Scientist: The target is an Mth938-like domain-containing protein from Betaproteobacteria.

Target sequence: MKLQPDKSNAPTINAYDRAWIEVNGVRHEQSLFVSSLPDVPPAAWATGHFEALSASDFSPWAQSGAELILFGSGHKLRFAKPQWLQDLITRGVGVETMDTAAACRTYNILASEGRKVVALLLIES

Starting binder: NRREAILREAEALIRIRMKNFFETLLAALREAGGDEEAIREILREHEERFREYMRYIFEYFREKLEQ

Modelled complex:
């Protein structure tokens, strides 16, 4: 599915599929984060499946300045476990879980509105 | 104290979840504009996701209180 570019300076998710996500014209085939925070370019995130996630995959974002974390849990909805989110909860940074396609769409909307948002996107093939 | 700490954690998580749910729902509705069918689908999807996540959170904290 292709998405329209927004008018912000934040990275835009241009298109996505089950096995890849395109950000600012660059295709990514591994799980990645996409952020509207300044000087935080898209990069690889998490190295495994949902079952391999841990607090260490989420806690780096607790001091990032993000207002909201979108967790794209892959092709189906699987909620981030509360024990992964302790550092985020302590800092008042919330996590919204949705499937990865929904996270891509929601990220673009929020980033285009100028919100400080980070999408943590699982790609499972 | 242990019970109190668990309940404080639950309150913090629920409060932030409510804020984030509200913000993502409203953003989706703004994007839909006046498209009634899109609005109905957005409301259905967000309601379903909200119910499932709250149920998951309540069970998690209930189990922590039971040890």

Every structure and outcome here is computed, not measured.

Identify the impact of the binder replacement A12E on binding strength.

Colleague: Predicted binding strength decreases sharply. The binder's Ala12, in its first helix, only grazes the target's Ile89, and with glutamate the candidate has no reliable placement. A larger, charged group probably fits poorly beside that hydrophobic side chain.

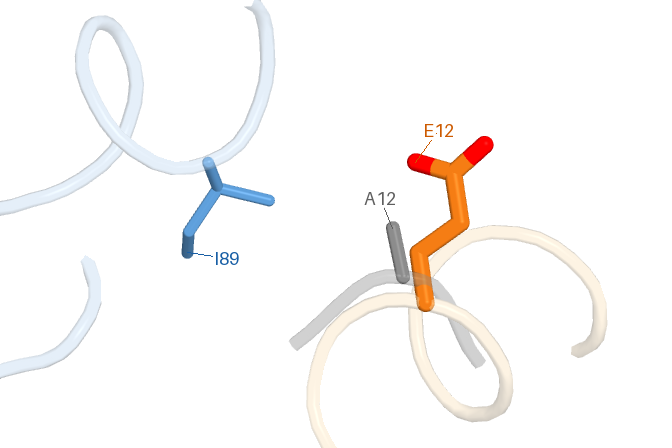
A12E near the target's Ile89, with the old side chain gray, the new one orange and target residues blue. Here and below, any dashes link polar atoms that lie close in one sampled model; the discussion ignores those that don't recur across predictions.

Scientist: What does R30S do to affinity?

Colleague: It reduces predicted affinity. The binder's Arg30, also in the first helix, forms a salt bridge with the target's Glu113. Serine is short and neutral, so it cannot supply that pairing, which may be why the docking becomes uncertain.

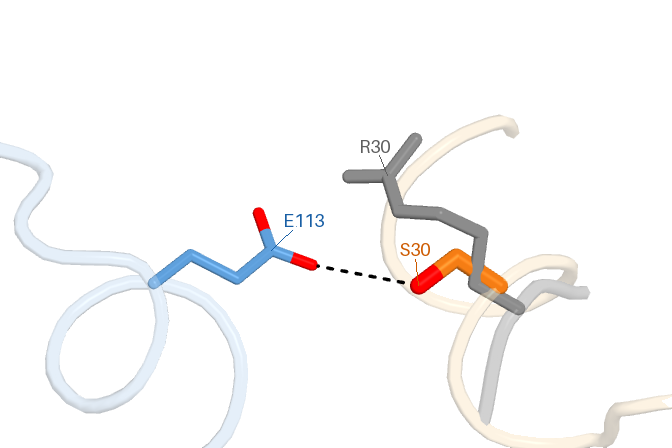
R30S with the target's Glu113.

Scientist: Does R49Y leave the target bound more firmly?

Colleague: No, much less firmly in the prediction. Arg49, in the binder's second helix, lies against the target's Leu77 and Met98. Tyrosine gives no dependable arrangement, perhaps because a rigid ring cannot follow that surface as a flexible arginine does.

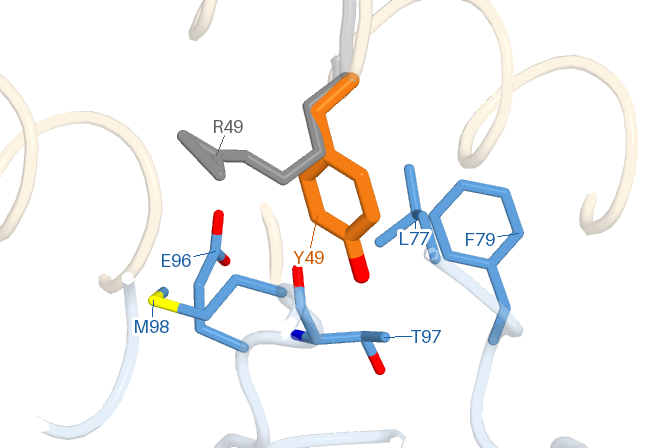
R49Y laid onto the earlier design's pose, with the target's Leu77, Glu96 and Met98.

Scientist: How does N20D affect binding strength?

Colleague: Predicted strength decreases. The binder's Asn20, midway along the first helix, rests on the target's Leu68 and Gly94. Aspartate has nearly the same shape, yet the complex becomes uncertain. I suspect its negative charge is unwelcome near the target's Glu96.

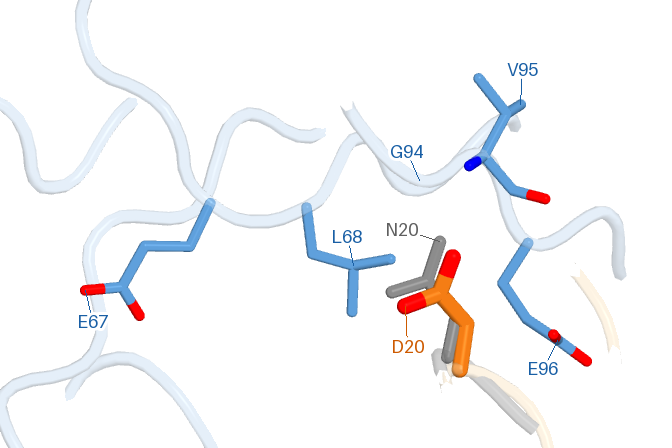
N20D with the target's Leu68, Gly94 and Glu96.

Scientist: And what does N20T do to affinity?

Colleague: It raises predicted affinity greatly. Threonine keeps asparagine's contacts with the target's Leu68 and Gly94 and adds a hydrogen bond to Glu96. A compact, neutral side chain with a hydroxyl donor seems well suited to this acidic neighbor. N20T carries forward into the best design so far.

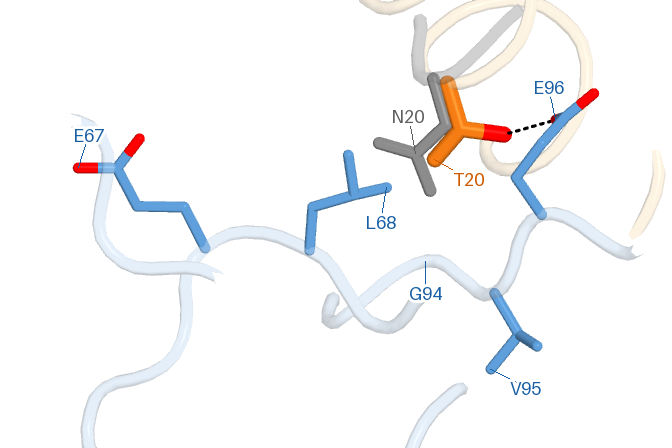
N20T with the target's Leu68, Gly94 and Glu96.

Scientist: Does A27V hold the target more firmly than that design?

Colleague: No, far less firmly, as modelled. The binder's Ala27 lightly brushes the target's Ile109, Leu110 and Glu113. Valine presses against Ile109 and Leu110, and the binder's Tyr56 picks up the target's Lys81, but the binder's Thr24 loses the target's Thr106. The extra bulk may nudge the helix out of its seat.

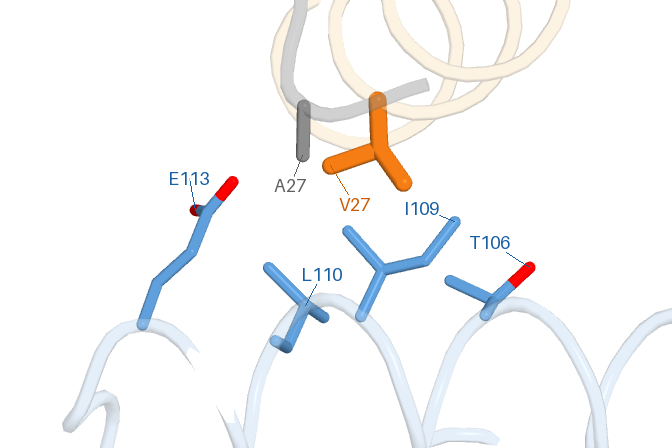
A27V with the target's Thr106, Ile109, Leu110 and Glu113.

Scientist: Identify the impact of E31V and R49S together.

Colleague: Computed binding strength drops steeply. The binder's Glu31 lies against the target's Ile109, and its Arg49 against Leu77 and Met98. With both replaced, no convincing complex emerges. Serine may be too short to cover Arg49's patch, but I cannot separate its effect from valine's.

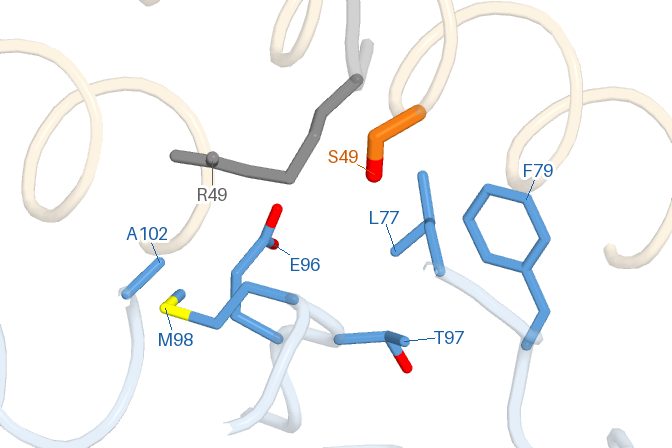
R49S with the target's Leu77 and Met98.

Scientist: What happens to affinity with T24S?

Colleague: Predicted affinity is greatly reduced. Thr24, in the binder's first helix, nestles against the target's Glu96 and Thr106. Serine keeps the hydroxyl but lacks the methyl group, and the binder no longer docks reliably. That methyl probably fills a small space that matters.

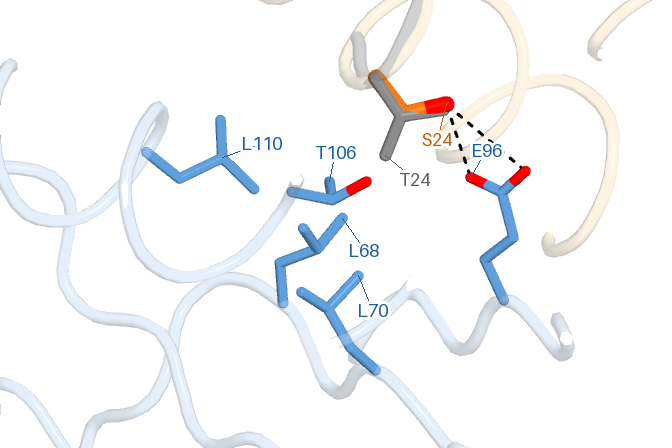
T24S with the target's Glu96 and Thr106.

Scientist: Do E31D and Y56F together bind the target more firmly than the best design so far?

Colleague: Yes, more firmly in the prediction. The binder's Asp31 still meets the target's Ile109, and Phe56, in the second helix, covers the target's Phe79 and Pro82 as tyrosine does. Elsewhere, the binder's Phe21 gains a backbone hydrogen bond to the target's Glu96. That suggests a subtle resettling, though neither replacement can be credited alone. Both carry forward.

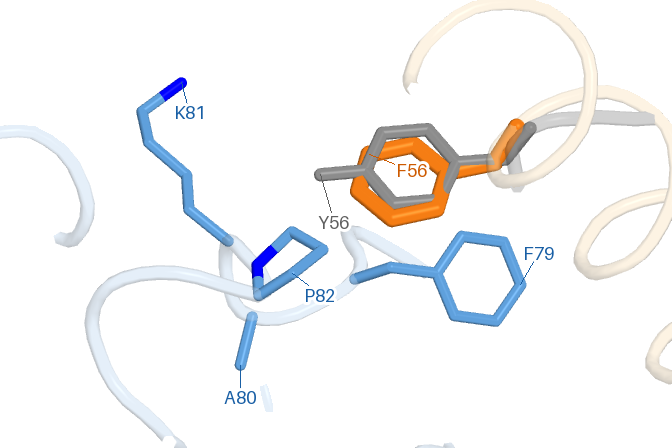
Y56F with the target's Phe79 and Pro82.

Scientist: How does F56E then affect binding strength?

Colleague: Predicted strength decreases markedly. Glutamate still reaches the target's Phe79 but gives up Pro82, and the bond between the binder's Phe21 and the target's Glu96 disappears. This nonpolar patch apparently prefers a broad ring to a charged chain.

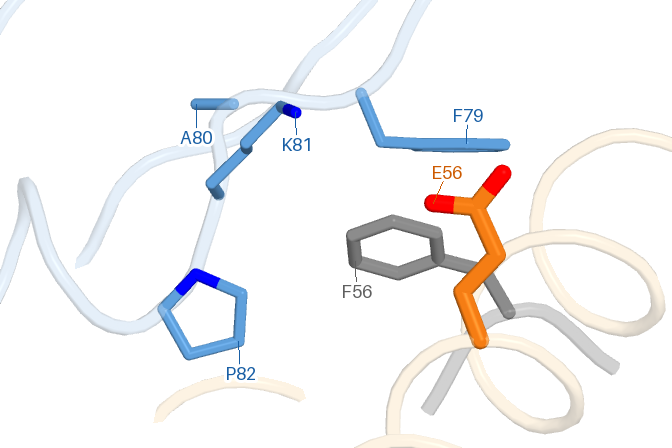
F56E with the target's Phe79 and Pro82.

Scientist: What do A27K and E52M do to affinity?

Colleague: They reduce predicted affinity severely. In the best design so far, the binder's Ala27 sits against the target's Leu110, and its Glu52 against Leu77 and Phe79. The candidate has no trustworthy placement. Crowding at position 27 would fit the valine result, but methionine could also contribute.

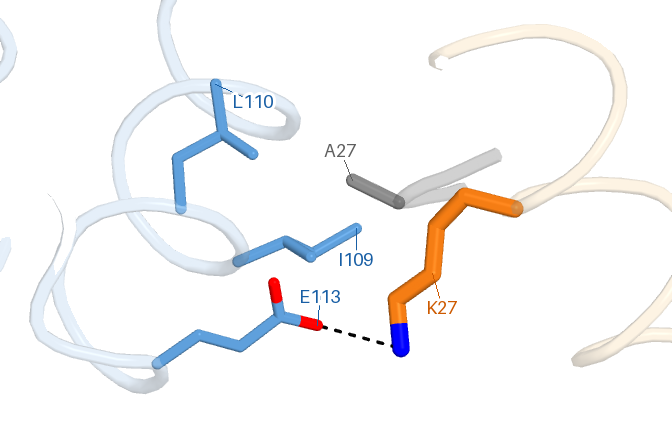
A27K with the target's Ile109, Leu110 and Glu113.

Scientist: Is the target bound more firmly with D31N?

Colleague: No, about as firmly, by prediction. Asparagine rests on the target's Ile109 just as aspartate does, so the negative charge seems unnecessary here. The binder keeps Asp31.

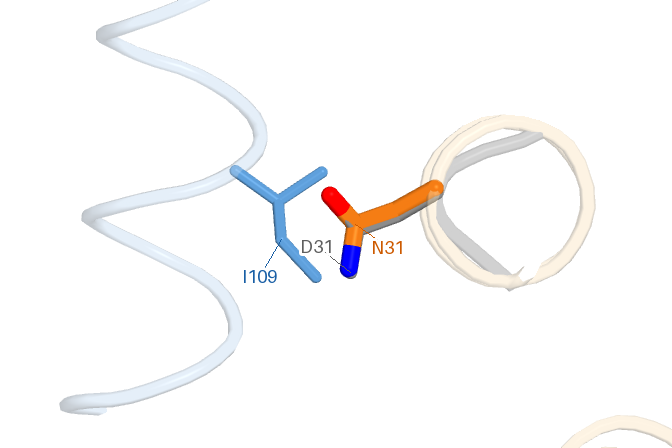
D31N with the target's Ile109.

Scientist: Identify the impact of L13R.

Colleague: Predicted binding strength increases. Leu13, in the binder's first helix, lies against the target's Pro82 and Ile89. Arginine preserves those contacts and adds hydrogen bonds to the target's Gln86 and the backbone of Pro82, although the binder's Ile16 slips off the target's Gly94. Arginine's hydrocarbon stem can plausibly stand in for leucine while its tip reaches polar partners. L13R joins the best design so far.

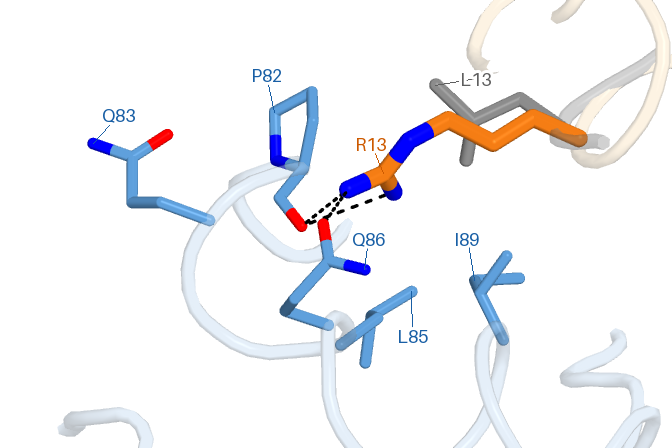
L13R with the target's Pro82, Gln86 and Ile89.

Scientist: What does H46E do to affinity?

Colleague: It reduces predicted affinity a great deal, leaving the docking uncertain. His46, in the binder's second helix, has no consistent contact with the target, so lost contacts do not explain this. Repulsion from the target's Glu96 is only a guess.

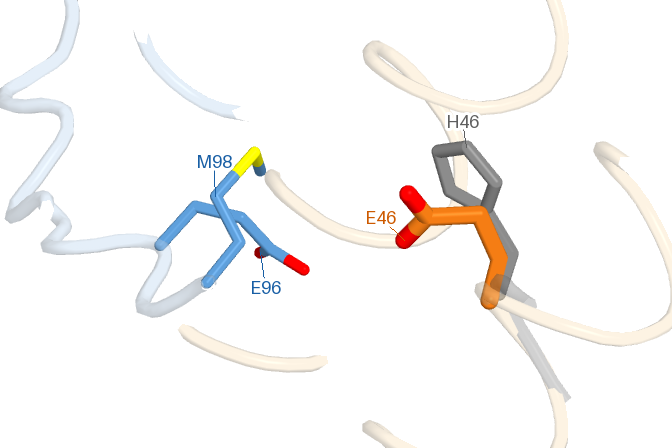
H46E laid onto the earlier design's pose, with the target's Glu96 and Met98.

Scientist: Do E9D and F56Y together give a firmer hold?

Colleague: No, the predicted hold is about the same. At binder position 9, either acid only skims the target's Gln86. Tyr56 retains the ring contacts with the target's Phe79 and Pro82 and adds a hydrogen bond to the backbone of Ala80, with no evident net benefit. Neither replacement is kept.

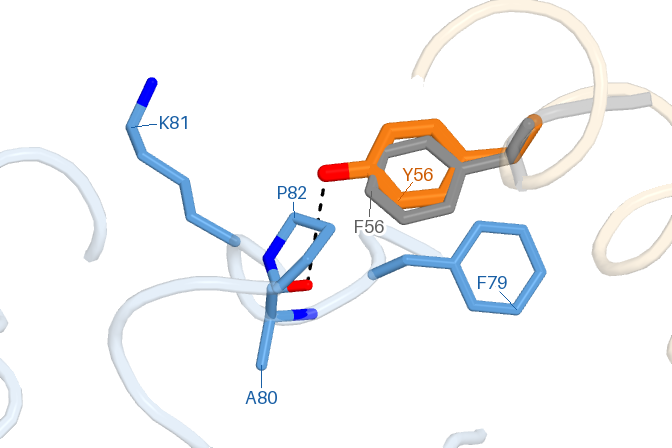
F56Y with the target's Phe79, Ala80 and Pro82.

Scientist: What is the impact of R17M with R30F?

Colleague: Computed binding strength falls sharply. The binder's Arg17 forms a salt bridge with the target's Glu96, and its Arg30 with Glu113, despite sitting near the target's similarly charged Arg115. Neither new side chain holds a lasting contact, and the binder's Phe21 loses its backbone bond to Glu96. The binder's Arg49 now pairs with Glu96 and its Ile16 regains the target's Gly94, but that evidently falls short. The lost charge pairs are the likely cause, though their shares are unknown.

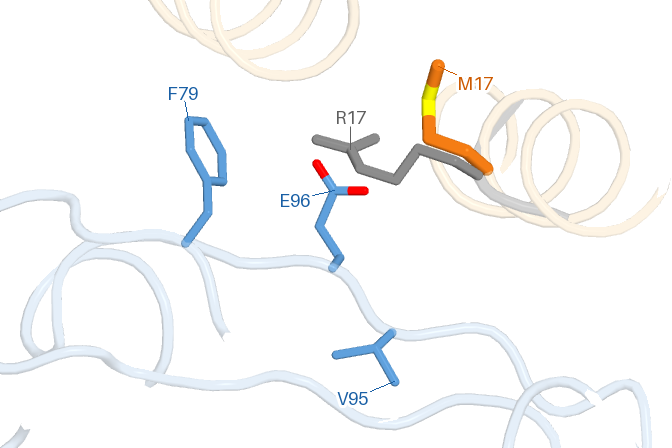
R17M with the target's Phe79, Val95 and Glu96.

Scientist: What does E45K do to affinity?

Colleague: It reduces predicted affinity drastically. Glu45, in the binder's second helix, only just reaches the target's Arg105, and lysine leaves no reliable complex. Even at the rim, turning a possible attraction into repulsion may be costly.

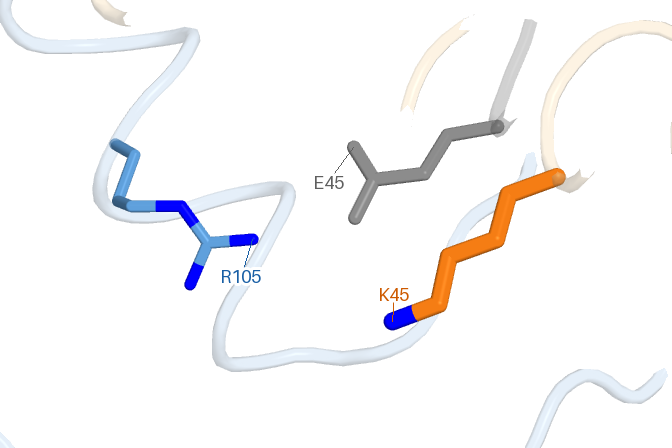
E45K with the target's Arg105.

Scientist: Do E45H and Y60P leave the target bound more firmly?

Colleague: No, much less firmly in the prediction, with no settled arrangement. Histidine removes the binder's negative charge near the target's Arg105. Proline removes the binder's Tyr60 ring from the target's Pro82 and, lacking a backbone amide hydrogen, may disrupt the second helix. Either could be responsible.

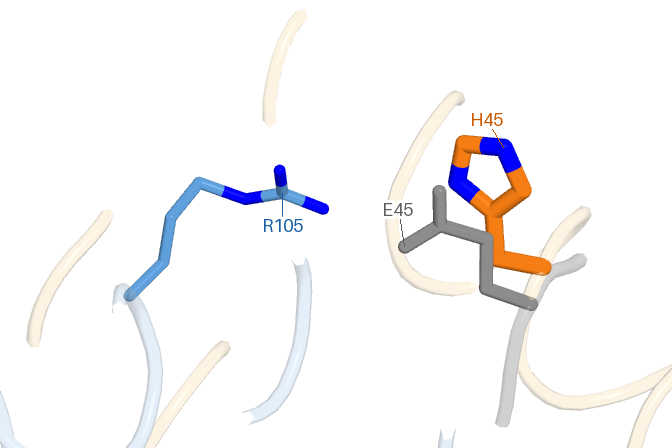
E45H laid onto the earlier design's pose, with the target's Arg105.

Scientist: Identify the impact of F56Y by itself.

Colleague: Predicted binding strength is essentially unaffected. Both rings cover the target's Phe79 and Pro82, and tyrosine again bonds to the backbone of Ala80. The ring seems to matter more than the hydroxyl, which also cautions against crediting Y56F for the earlier joint gain. The binder keeps Phe56.

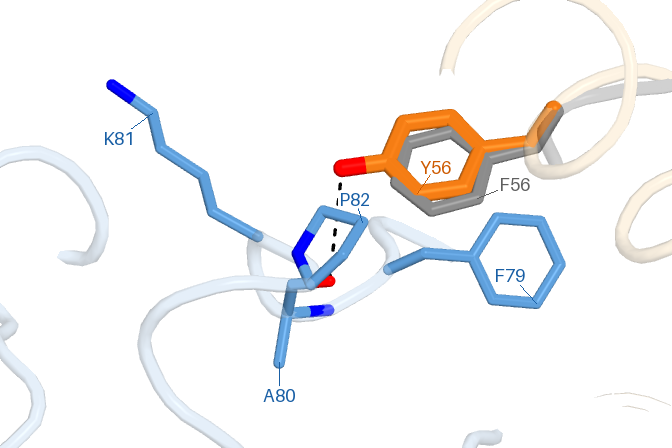
F56Y with the target's Phe79, Ala80 and Pro82.

Scientist: Which design is best overall?

Colleague: The one carrying L13R, N20T, E31D and Y56F. It is predicted to bind far better than the starting design, and its interface is modelled with confidence.

Final binder: NRREAILREAEARIRIRMKTFFETLLAALRDAGGDEEAIREILREHEERFREYMRFIFEYFREKLEQ

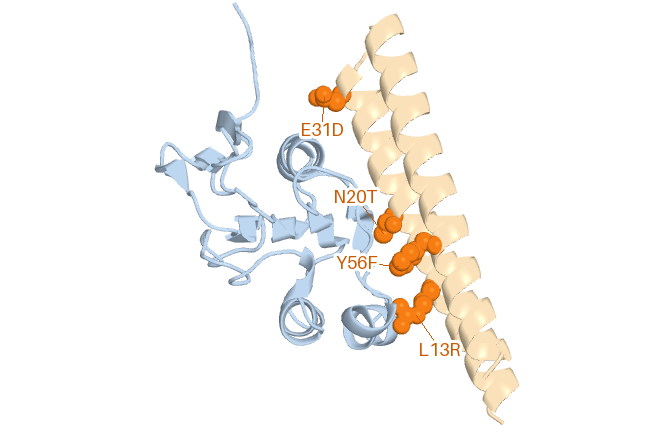
The whole final complex, with the target pale blue, the binder pale orange and side chains that differ from the start as orange spheres.

Scientist: What does this target want from a binder?

Colleague: Along the binder's first helix, the predictions favor hydrogen-bond donors and positive charges around the target's polar groups. Thr20, the largest single gain, bonds to the target's Glu96, which also engages the binder's Arg17, Thr24 and Phe21 backbone. The binder's Arg13 combines packing with hydrogen bonds around the target's Pro82, Gln86 and Ile89, while its Arg30 pairs with the target's Glu113. Binder position 31 accepts aspartate or asparagine.

Along the second helix, they favor covering the target's nonpolar surface. That means phenylalanine or tyrosine at binder position 56, alongside Tyr53 and Tyr60, over the target's Phe79 and Pro82, and the binder's long Arg49 across the target's Leu77 and Met98.

They disfavor acids at binder positions 12, 20, 46 and 56, lysine at 45, tyrosine at 49, and shrinking Thr24 or Arg30 to serine. Alanine appears best left at 12 and 27, since even residues that hardly touch the target can have little room for change.